# An antibody on a kiwifruit lipid-transfer protein, side chain by side chain

The surface covered by this antibody Fv lay on non-specific lipid-transfer protein 2 from Actinidia deliciosa. On one side, a helix rich in threonine and leucine ended in a lysine and ran into a glycine loop. On the other, an arginine led into a short loop and a further helix.

Target sequence: TVSCGQVDTALTPCLTYLTKGGTPSTQCCSGVRSLKSMTGTKVPDRQAACNCLKQAAARYQGIKDAAAALSQKCGVQLSVPISRSTDCSKIS

Starting antibody: VH: EVQLVQSGAEVKKPGSSVKVSCKASGYTSDLYATSWVRQAPGQGLEWMGEIYPILDAIYYAQKFQGRVTITADESTSTAYMELSSLRSEDTAVYYCARDDLDRIINGEYWGQGTLVTVSS VL: NFMLTQPHSVSESPGKTVTISCTRSSGSIDGNFVQWYQQRPGSAPTTVIYRNSYRPSGVPDRFSGSIDSSSNSASLTISGLKTEDEADYYCQSYDSDLDADVFGGGTKLTVL

Predicted structure:
Amino acid sequence: TVSCGQVDTALTPCLTYLTKGGTPSTQCCSGVRSLKSMTGTKVPDRQAACNCLKQAAARYQGIKDAAAALSQKCGVQLSVPISRSTDCSKIS
Amino acid sequence: EVQLVQSGAEVKKPGSSVKVSCKASGYTSDLYATSWVRQAPGQGLEWMGEIYPILDAIYYAQKFQGRVTITADESTSTAYMELSSLRSEDTAVYYCARDDLDRIINGEYWGQGTLVTVSS
Amino acid sequence: NFMLTQPHSVSESPGKTVTISCTRSSGSIDGNFVQWYQQRPGSAPTTVIYRNSYRPSGVPDRFSGSIDSSSNSASLTISGLKTEDEADYYCQSYDSDLDADVFGGGTKLTVL
Repeated sequence: TVSCGQVDTALTPCLTYLTKGGTPSTQCCSGVRSLKSMTGTKVPDRQAACNCLKQAAARYQGIKDAAAALSQKCGVQLSVPISRSTDCSKIS
Repeated sequence: EVQLVQSGAEVKKPGSSVKVSCKASGYTSDLYATSWVRQAPGQGLEWMGEIYPILDAIYYAQKFQGRVTITADESTSTAYMELSSLRSEDTAVYYCARDDLDRIINGEYWGQGTLVTVSS
Repeated sequence: NFMLTQPHSVSESPGKTVTISCTRSSGSIDGNFVQWYQQRPGSAPTTVIYRNSYRPSGVPDRFSGSIDSSSNSASLTISGLKTEDEADYYCQSYDSDLDADVFGGGTKLTVL
């Protein structure tokens, strides 16, 4: 099952982008692709990742525009958004 | 509330080194950057470098490359800046500032400053 | 690399509004976040605006930050000026090519 430690590790290379703005690094975008892989197979993994991404989004509230744009800037379509408001029990 | 407390003022001779500490009280998250900024008397703010401990990433201003060393001790929530080969032009107040993602609603917090005076 | 240019000084009367500009010399002001710091005489800087337009808790809502892409600049606007607002103000952004922070030269605000 996906852990919040795994989600946090995947997003760690994005710290510079989240603090400075600009363009996410190659390492940051590889982390975002890892998030996609964590969420792409089984419902329990997607729900676990969803809850972890909700927790991460709460930490990013003051920079929500940068966090929300991350998947688009990396060219990665995530099945689970980085958002505080997601109802993770409805992820299928 | 996050507070940054820096080490006390120092008087140094040219050619020596100074190491300034910056201790964060409270939260111990790894998700932060600590920046070092100095201000010579009557002058503006000058960025020296920053450290992202979880990334093992340290960035230095080109001007200070080779003379400045920035480190962090995560177990004590303390960052350090060491400036070597001191000259009279290095007389300044040295500040640390911390941008902590877990507390992003408040932006950067600044230390109180450490006066370093370089004189013979 | 780029510079951030601020007026050297501005002055305005209590109760009025002042705007301090911060113009980026090359590359887009939209490219990286802009912060604003207040420094009263003899004191450490404090953050009054971060990431373009957010206020830290405790900063009055009469402080606001904005970005103008057409003039490639950021602005700090202080309305309802008080004598306690008299300070130096610095803008700051990030140069992604140098991996370095860039400060503006600072603006001395006098409240007369």

HC and LC mark the antibody's heavy and light chains, and residues without a prefix belong to the target. Numbering is sequential along each chain. None of these antibodies was made or assayed, so all structures and binding effects are predictions.

In the starting model, target K20 formed salt bridges with HC E50 and LC D101 and lay against LC F33 and LC Y94. CDR-H2 covered the helix from T12 to T19, while CDR-H3 and CDR-L2 reached the stretch from R59 to I63.

## CDR-H2 and the helix from T12 to K20

HC L55S left predicted binding about the same and was not kept. The leucine had rested against target T12, which the smaller serine only grazed. HC Y52 lost its hydrogen bond to T19, but HC L31 gained packing on D8 and L15, perhaps in compensation.

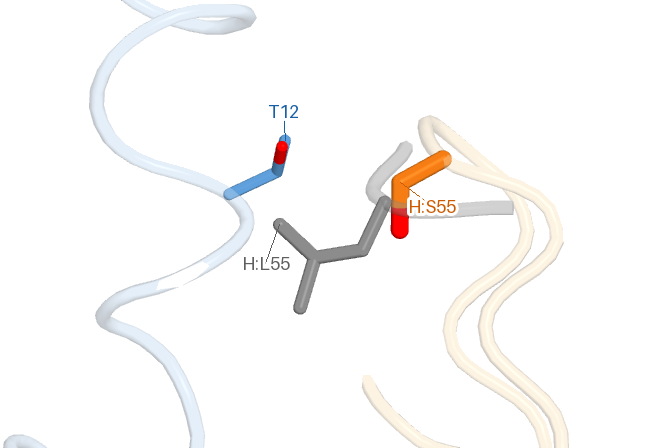
HC L55S near target T12, with the old binder laid onto the new pose, the old side chain gray, the new one orange and the target residue blue. Throughout, dashed lines are the polar contacts of just the one model drawn; the description keeps to bonds found in a majority of the models.

HC Y52F + HC L101V + LC F33Y was neither favored nor disfavored by the calculation, so the starting design stayed. HC F52 touched T19 but lacked the hydroxyl to hydrogen-bond with it, and HC V101 traded L15 for I63. In CDR-L1, LC Y33 lost A66 while preserving the packing on T19 through G21 and the backbone hydrogen bond to K20.

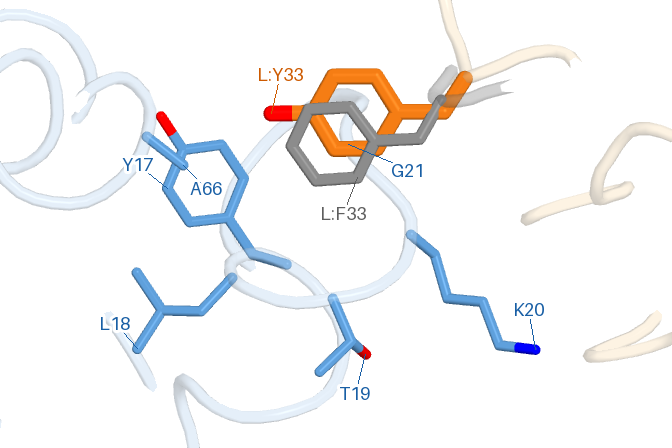
LC F33Y beside target Y17 through G21 and A66.

On its own, HC Y52F made no appreciable difference to predicted binding and was set aside. The ring gave up L15, T16 and the hydrogen bond to T19, leaning on K20 instead. The tyrosine hydroxyl therefore appeared dispensable.

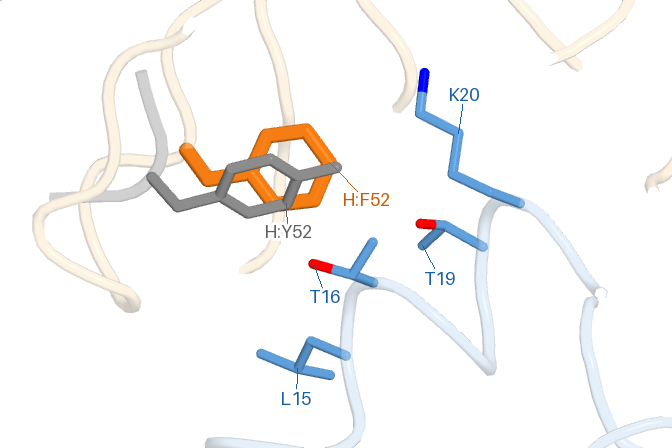
HC Y52F with target L15, T16, T19 and K20.

HC Y52S was predicted to weaken binding and was dropped. The mutant could not be placed reliably on the target, so its contacts offered no explanation. Since phenylalanine had been tolerated, a reasonable inference was that the ring's bulk mattered more than a hydroxyl.

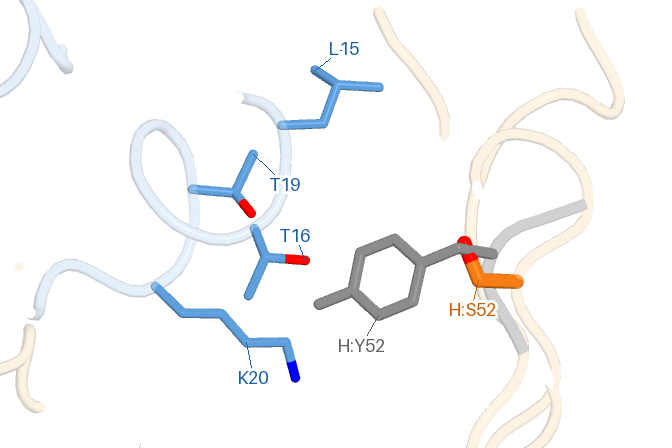
HC Y52S with target L15, T16, T19 and K20.

## CDR-H3 and the stretch from R59 to I63

The combination HC Y52F + HC I104L + LC G31S was favored by the calculation and became the best design so far. Where HC I104 had touched polar Q61, the leucine reached L18 and I63, more natural partners for a hydrophobic side chain. HC F52 only brushed the helix, and LC S31 preserved the backbone hydrogen bond to G22. Elsewhere, HC N106 gained a hydrogen bond to the backbone of T19, as LC R51 did with Q61 and G62. No single substitution could be given the credit.

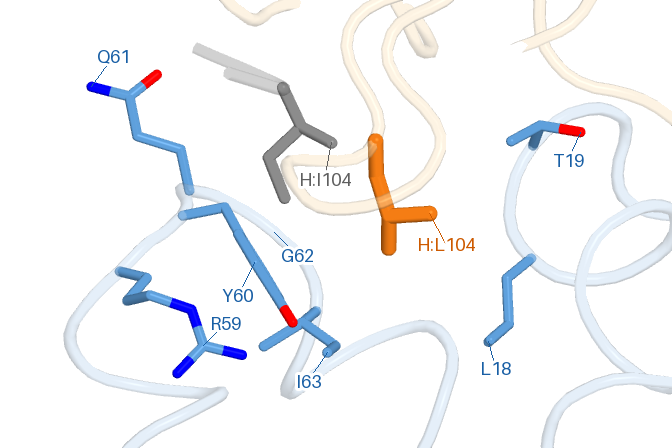
HC I104L among target L18, T19 and R59 through I63.

Added to that design, HC D102E was predicted to strengthen binding slightly and was carried forward. The glutamate kept the aspartate's salt bridge to R59 but let go of Y60, while HC D99 gained a salt bridge to K20. The longer side chain may have let the loop settle more comfortably.

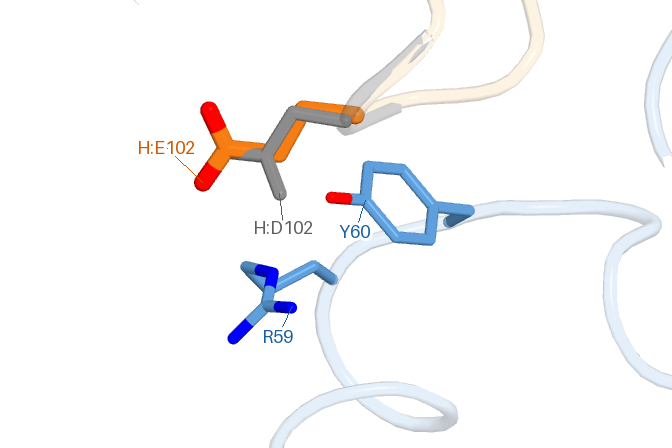
HC D102E beside target R59 and Y60.

With HC E102L, predicted binding weakened, so the glutamate stayed. Leucine lay against R59 but could not pair with its charge. The bridge from HC D99 to K20 also disappeared, as did the packing of HC L101 on L15 and HC L104 on I63. An acid seemed the better neighbor for the arginine.

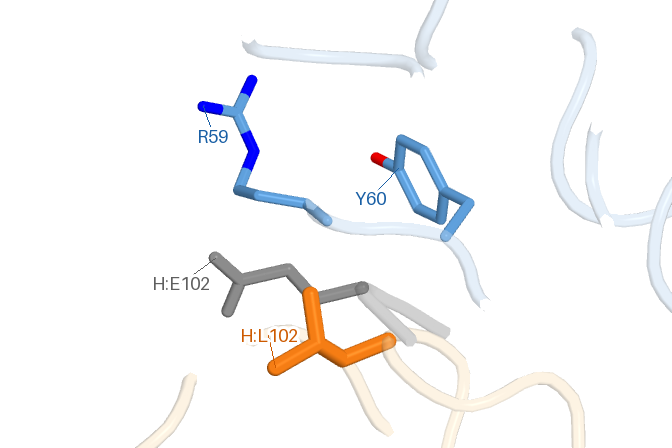
HC E102L beside target R59 and Y60.

The reversion HC L104I came out about level in the calculation and was not adopted. Isoleucine held on to L18 and exchanged I63 for T19 and G62, while HC E102 swapped its salt bridge for a backbone hydrogen bond to Q61. Either branched hydrophobic residue apparently served here, which cautioned against attributing the earlier gain to leucine alone.

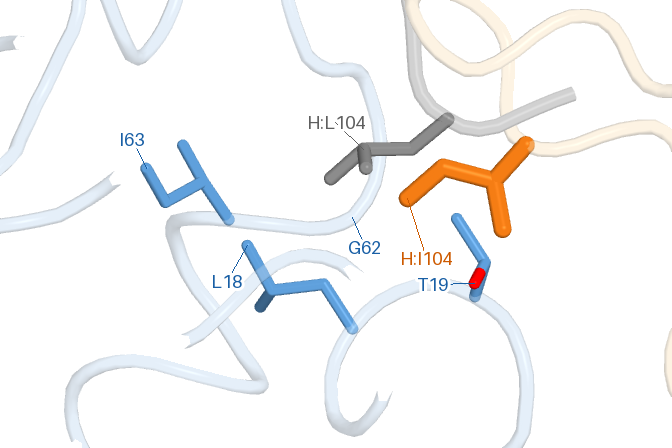
HC L104I with target L18, T19, G62 and I63.

## CDR-H3 alongside the light-chain loops

HC E102D + HC N106D + LC Y54N was disfavored by the calculation and discarded. HC D102 scarcely reached R59, and HC D106 lost the asparagine's hydrogen bond to the T19 backbone, plausibly because a carboxylate has no hydrogen to donate. In CDR-L2, LC N54 made no lasting contact where the tyrosine had covered Q61 and G62. Any of these losses could have contributed.

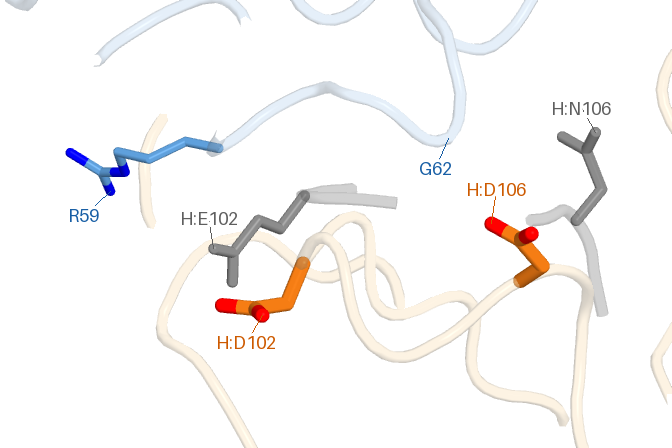
HC E102D and HC N106D near target R59 and G62, with the old binder laid onto the new pose.

Together, HC L55I + HC E102D + LC Y54E were predicted to weaken binding, and none was kept. HC I55 still touched T12 and HC D102 still paired with R59, but LC E54 fell away from Q61 and G62. HC L101 also lost L15 and T19. The missing ring was a plausible cause, though this mutant did not isolate it.

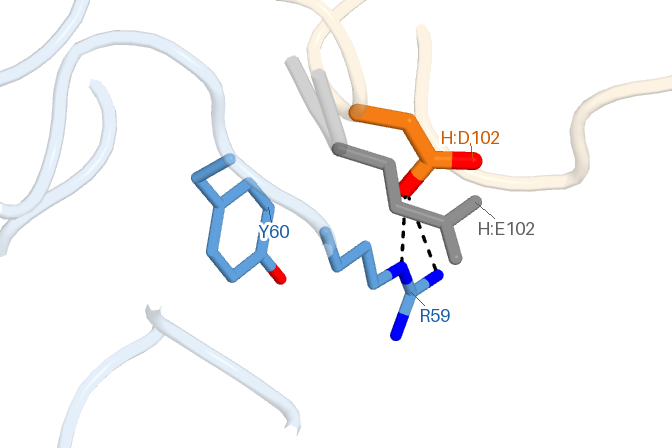
HC E102D next to target R59 and Y60.

For HC R103I + LC N32H + LC D101H, the prediction was weaker binding, which left the best design so far in place. LC H32 rested on K20 and G21 without the asparagine's hydrogen bonds to their backbone, and LC H101 lost the aspartate's salt bridge to K20. HC I103, like the arginine before it, hardly met the target.

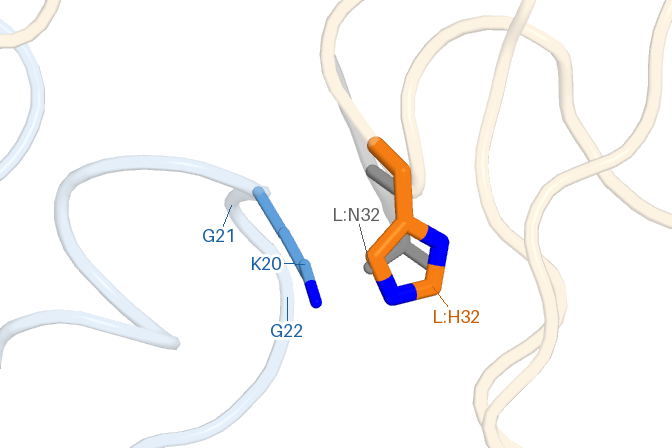
LC N32H beside target K20, G21 and G22.

Taken alone, HC R103I was neutral in the calculation and was not retained. Neither side chain did more than skim the region around Y60, and the salt bridges from HC D99 and HC E102 vanished without evident cost. This pointed to one or both light-chain histidines as the source of the preceding setback.

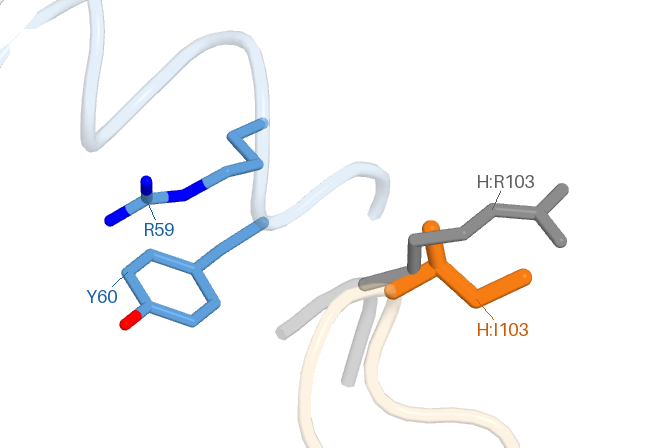
HC R103I near target R59 and Y60.

LC Y54F left predicted binding essentially unchanged, and the tyrosine stayed. Phenylalanine remained against G62, though no longer against Q61, suggesting that this position could also manage without its hydroxyl.

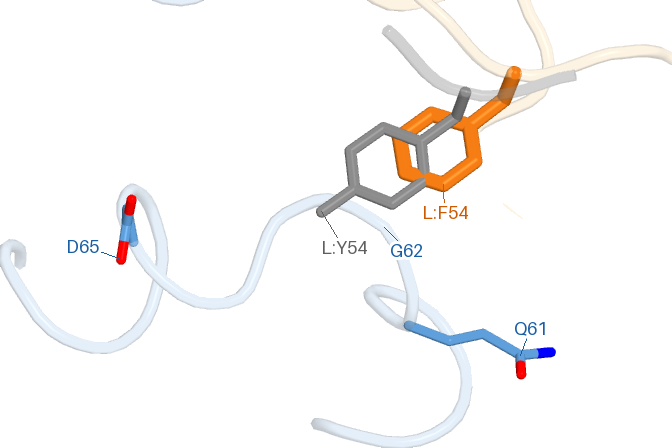
LC Y54F with target Q61, G62 and D65.

LC Y54N by itself was disfavored by the calculation and dropped. The asparagine had no stable hold on the target, and the CDR-H3 contacts of HC L101 with L15, HC E102 with R59 and HC N106 with T19 were lost too. A broad ring can lie over the exposed backbone at a glycine, which may explain why tyrosine and phenylalanine suited this position while the mutants carrying asparagine or glutamate fared worse.

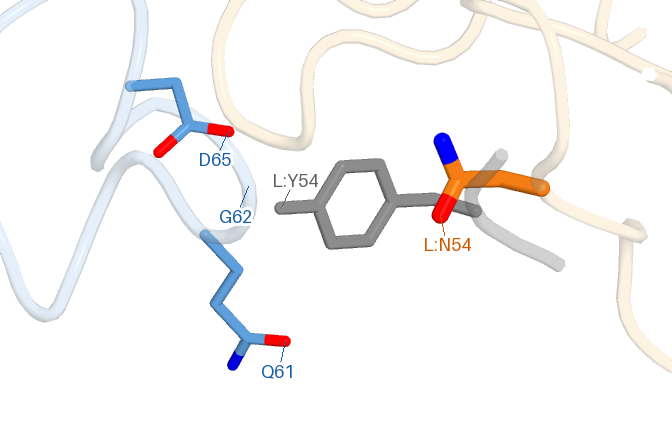
LC Y54N with target Q61, G62 and D65.

## Around L18, T19 and K20

HC N106H was predicted to strengthen binding and gave the new best design so far. The asparagine's hydrogen bond to the T19 backbone gave way to a histidine ring lying against K20. HC L55 also reached P13, while HC D99 lost its bridge to K20 and LC Y54 slipped off G62. The added packing presumably outweighed those losses.

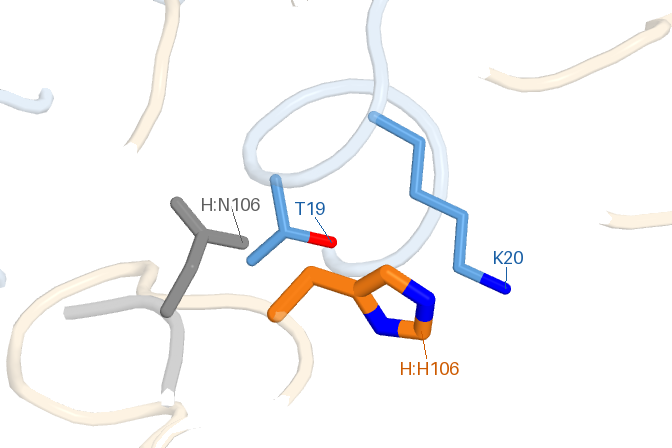
HC N106H beside target T19 and K20.

Built on that design, HC E102D + HC L104Y + HC H106D was strongly disfavored by the calculation and rejected. HC L104 had nestled among L18, T19, Y60 and I63, whereas the tyrosine, possibly too bulky, found no steady contact. HC D106 lost the histidine's hold on K20, and HC D102 made a backbone hydrogen bond to R59 in place of the salt bridge. With so much of CDR-H3 disturbed, the blame could not be divided.

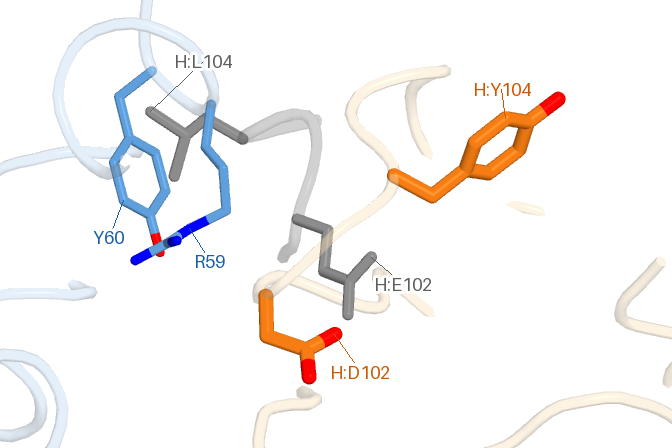
HC L104Y and HC E102D near target R59 and Y60, with the old binder laid onto the new pose.

HC E50Q + HC L104Q + LC N32T was predicted to weaken binding greatly and was not carried forward. HC Q50 reduced the salt bridge with K20 to a hydrogen bond, LC T32 touched G21 without the former hydrogen bonds, and HC H106 came off K20. HC Q104 kept the leucine's neighbors but put a polar amide among largely hydrophobic groups. Both the looser hold on K20 and the cost of burying that amide may have counted.

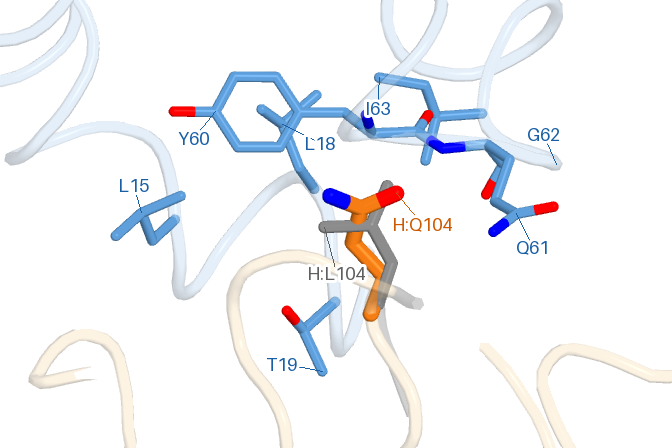
HC L104Q among target L15, L18, T19 and Y60 through I63.

## The whole interface

The best design overall carried HC Y52F + HC D102E + HC I104L + HC N106H + LC G31S. The calculation favored it over the start by a wide margin, although its interface was modelled with only moderate confidence.

Final antibody: VH: EVQLVQSGAEVKKPGSSVKVSCKASGYTSDLYATSWVRQAPGQGLEWMGEIFPILDAIYYAQKFQGRVTITADESTSTAYMELSSLRSEDTAVYYCARDDLERLIHGEYWGQGTLVTVSS VL: NFMLTQPHSVSESPGKTVTISCTRSSGSIDSNFVQWYQQRPGSAPTTVIYRNSYRPSGVPDRFSGSIDSSSNSASLTISGLKTEDEADYYCQSYDSDLDADVFGGGTKLTVL

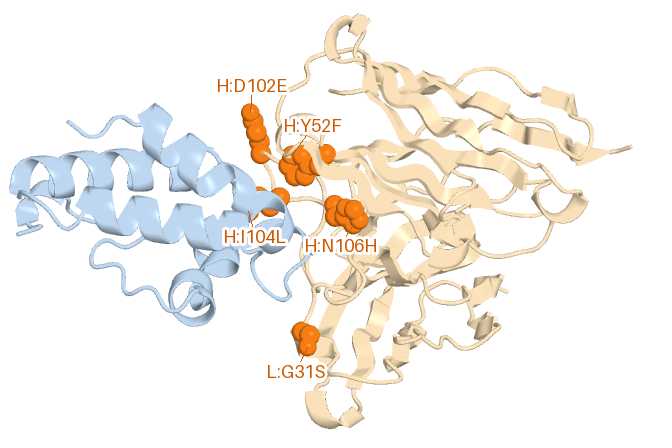
The whole final complex, with the target pale blue, the antibody pale orange and the side chains that differ from the start as orange spheres.

The predictions favored a binder that surrounded target K20. In the final model, HC E50 supplied the opposite charge, and the rings of HC H106, LC F33 and LC Y94 lay against the lysine. LC S31, LC N32 and LC F33 hydrogen-bonded to the backbone from K20 to G22. Among these positions, histidine at HC 106 had the clearest support, having been favored as a lone substitution.

Beside that center, the calculation preferred leucine or isoleucine at HC 104, facing the patch around L18. It also preferred an acid at HC 102 near R59, with glutamate slightly ahead of aspartate, although the salt bridge itself was sometimes lost without penalty. Either tyrosine or phenylalanine served at HC 52 and LC 54, while HC 55 accepted serine and HC 103 accepted isoleucine.

The changes to avoid, by these predictions, were small polar residues in place of the rings at HC 52 and LC 54, and leucine in place of the acid at HC 102. Evidence from combined substitutions, and so less certain, also argued against tyrosine or glutamine at HC 104, aspartate at HC 106, and removing the acids and the asparagine that held K20 and its backbone.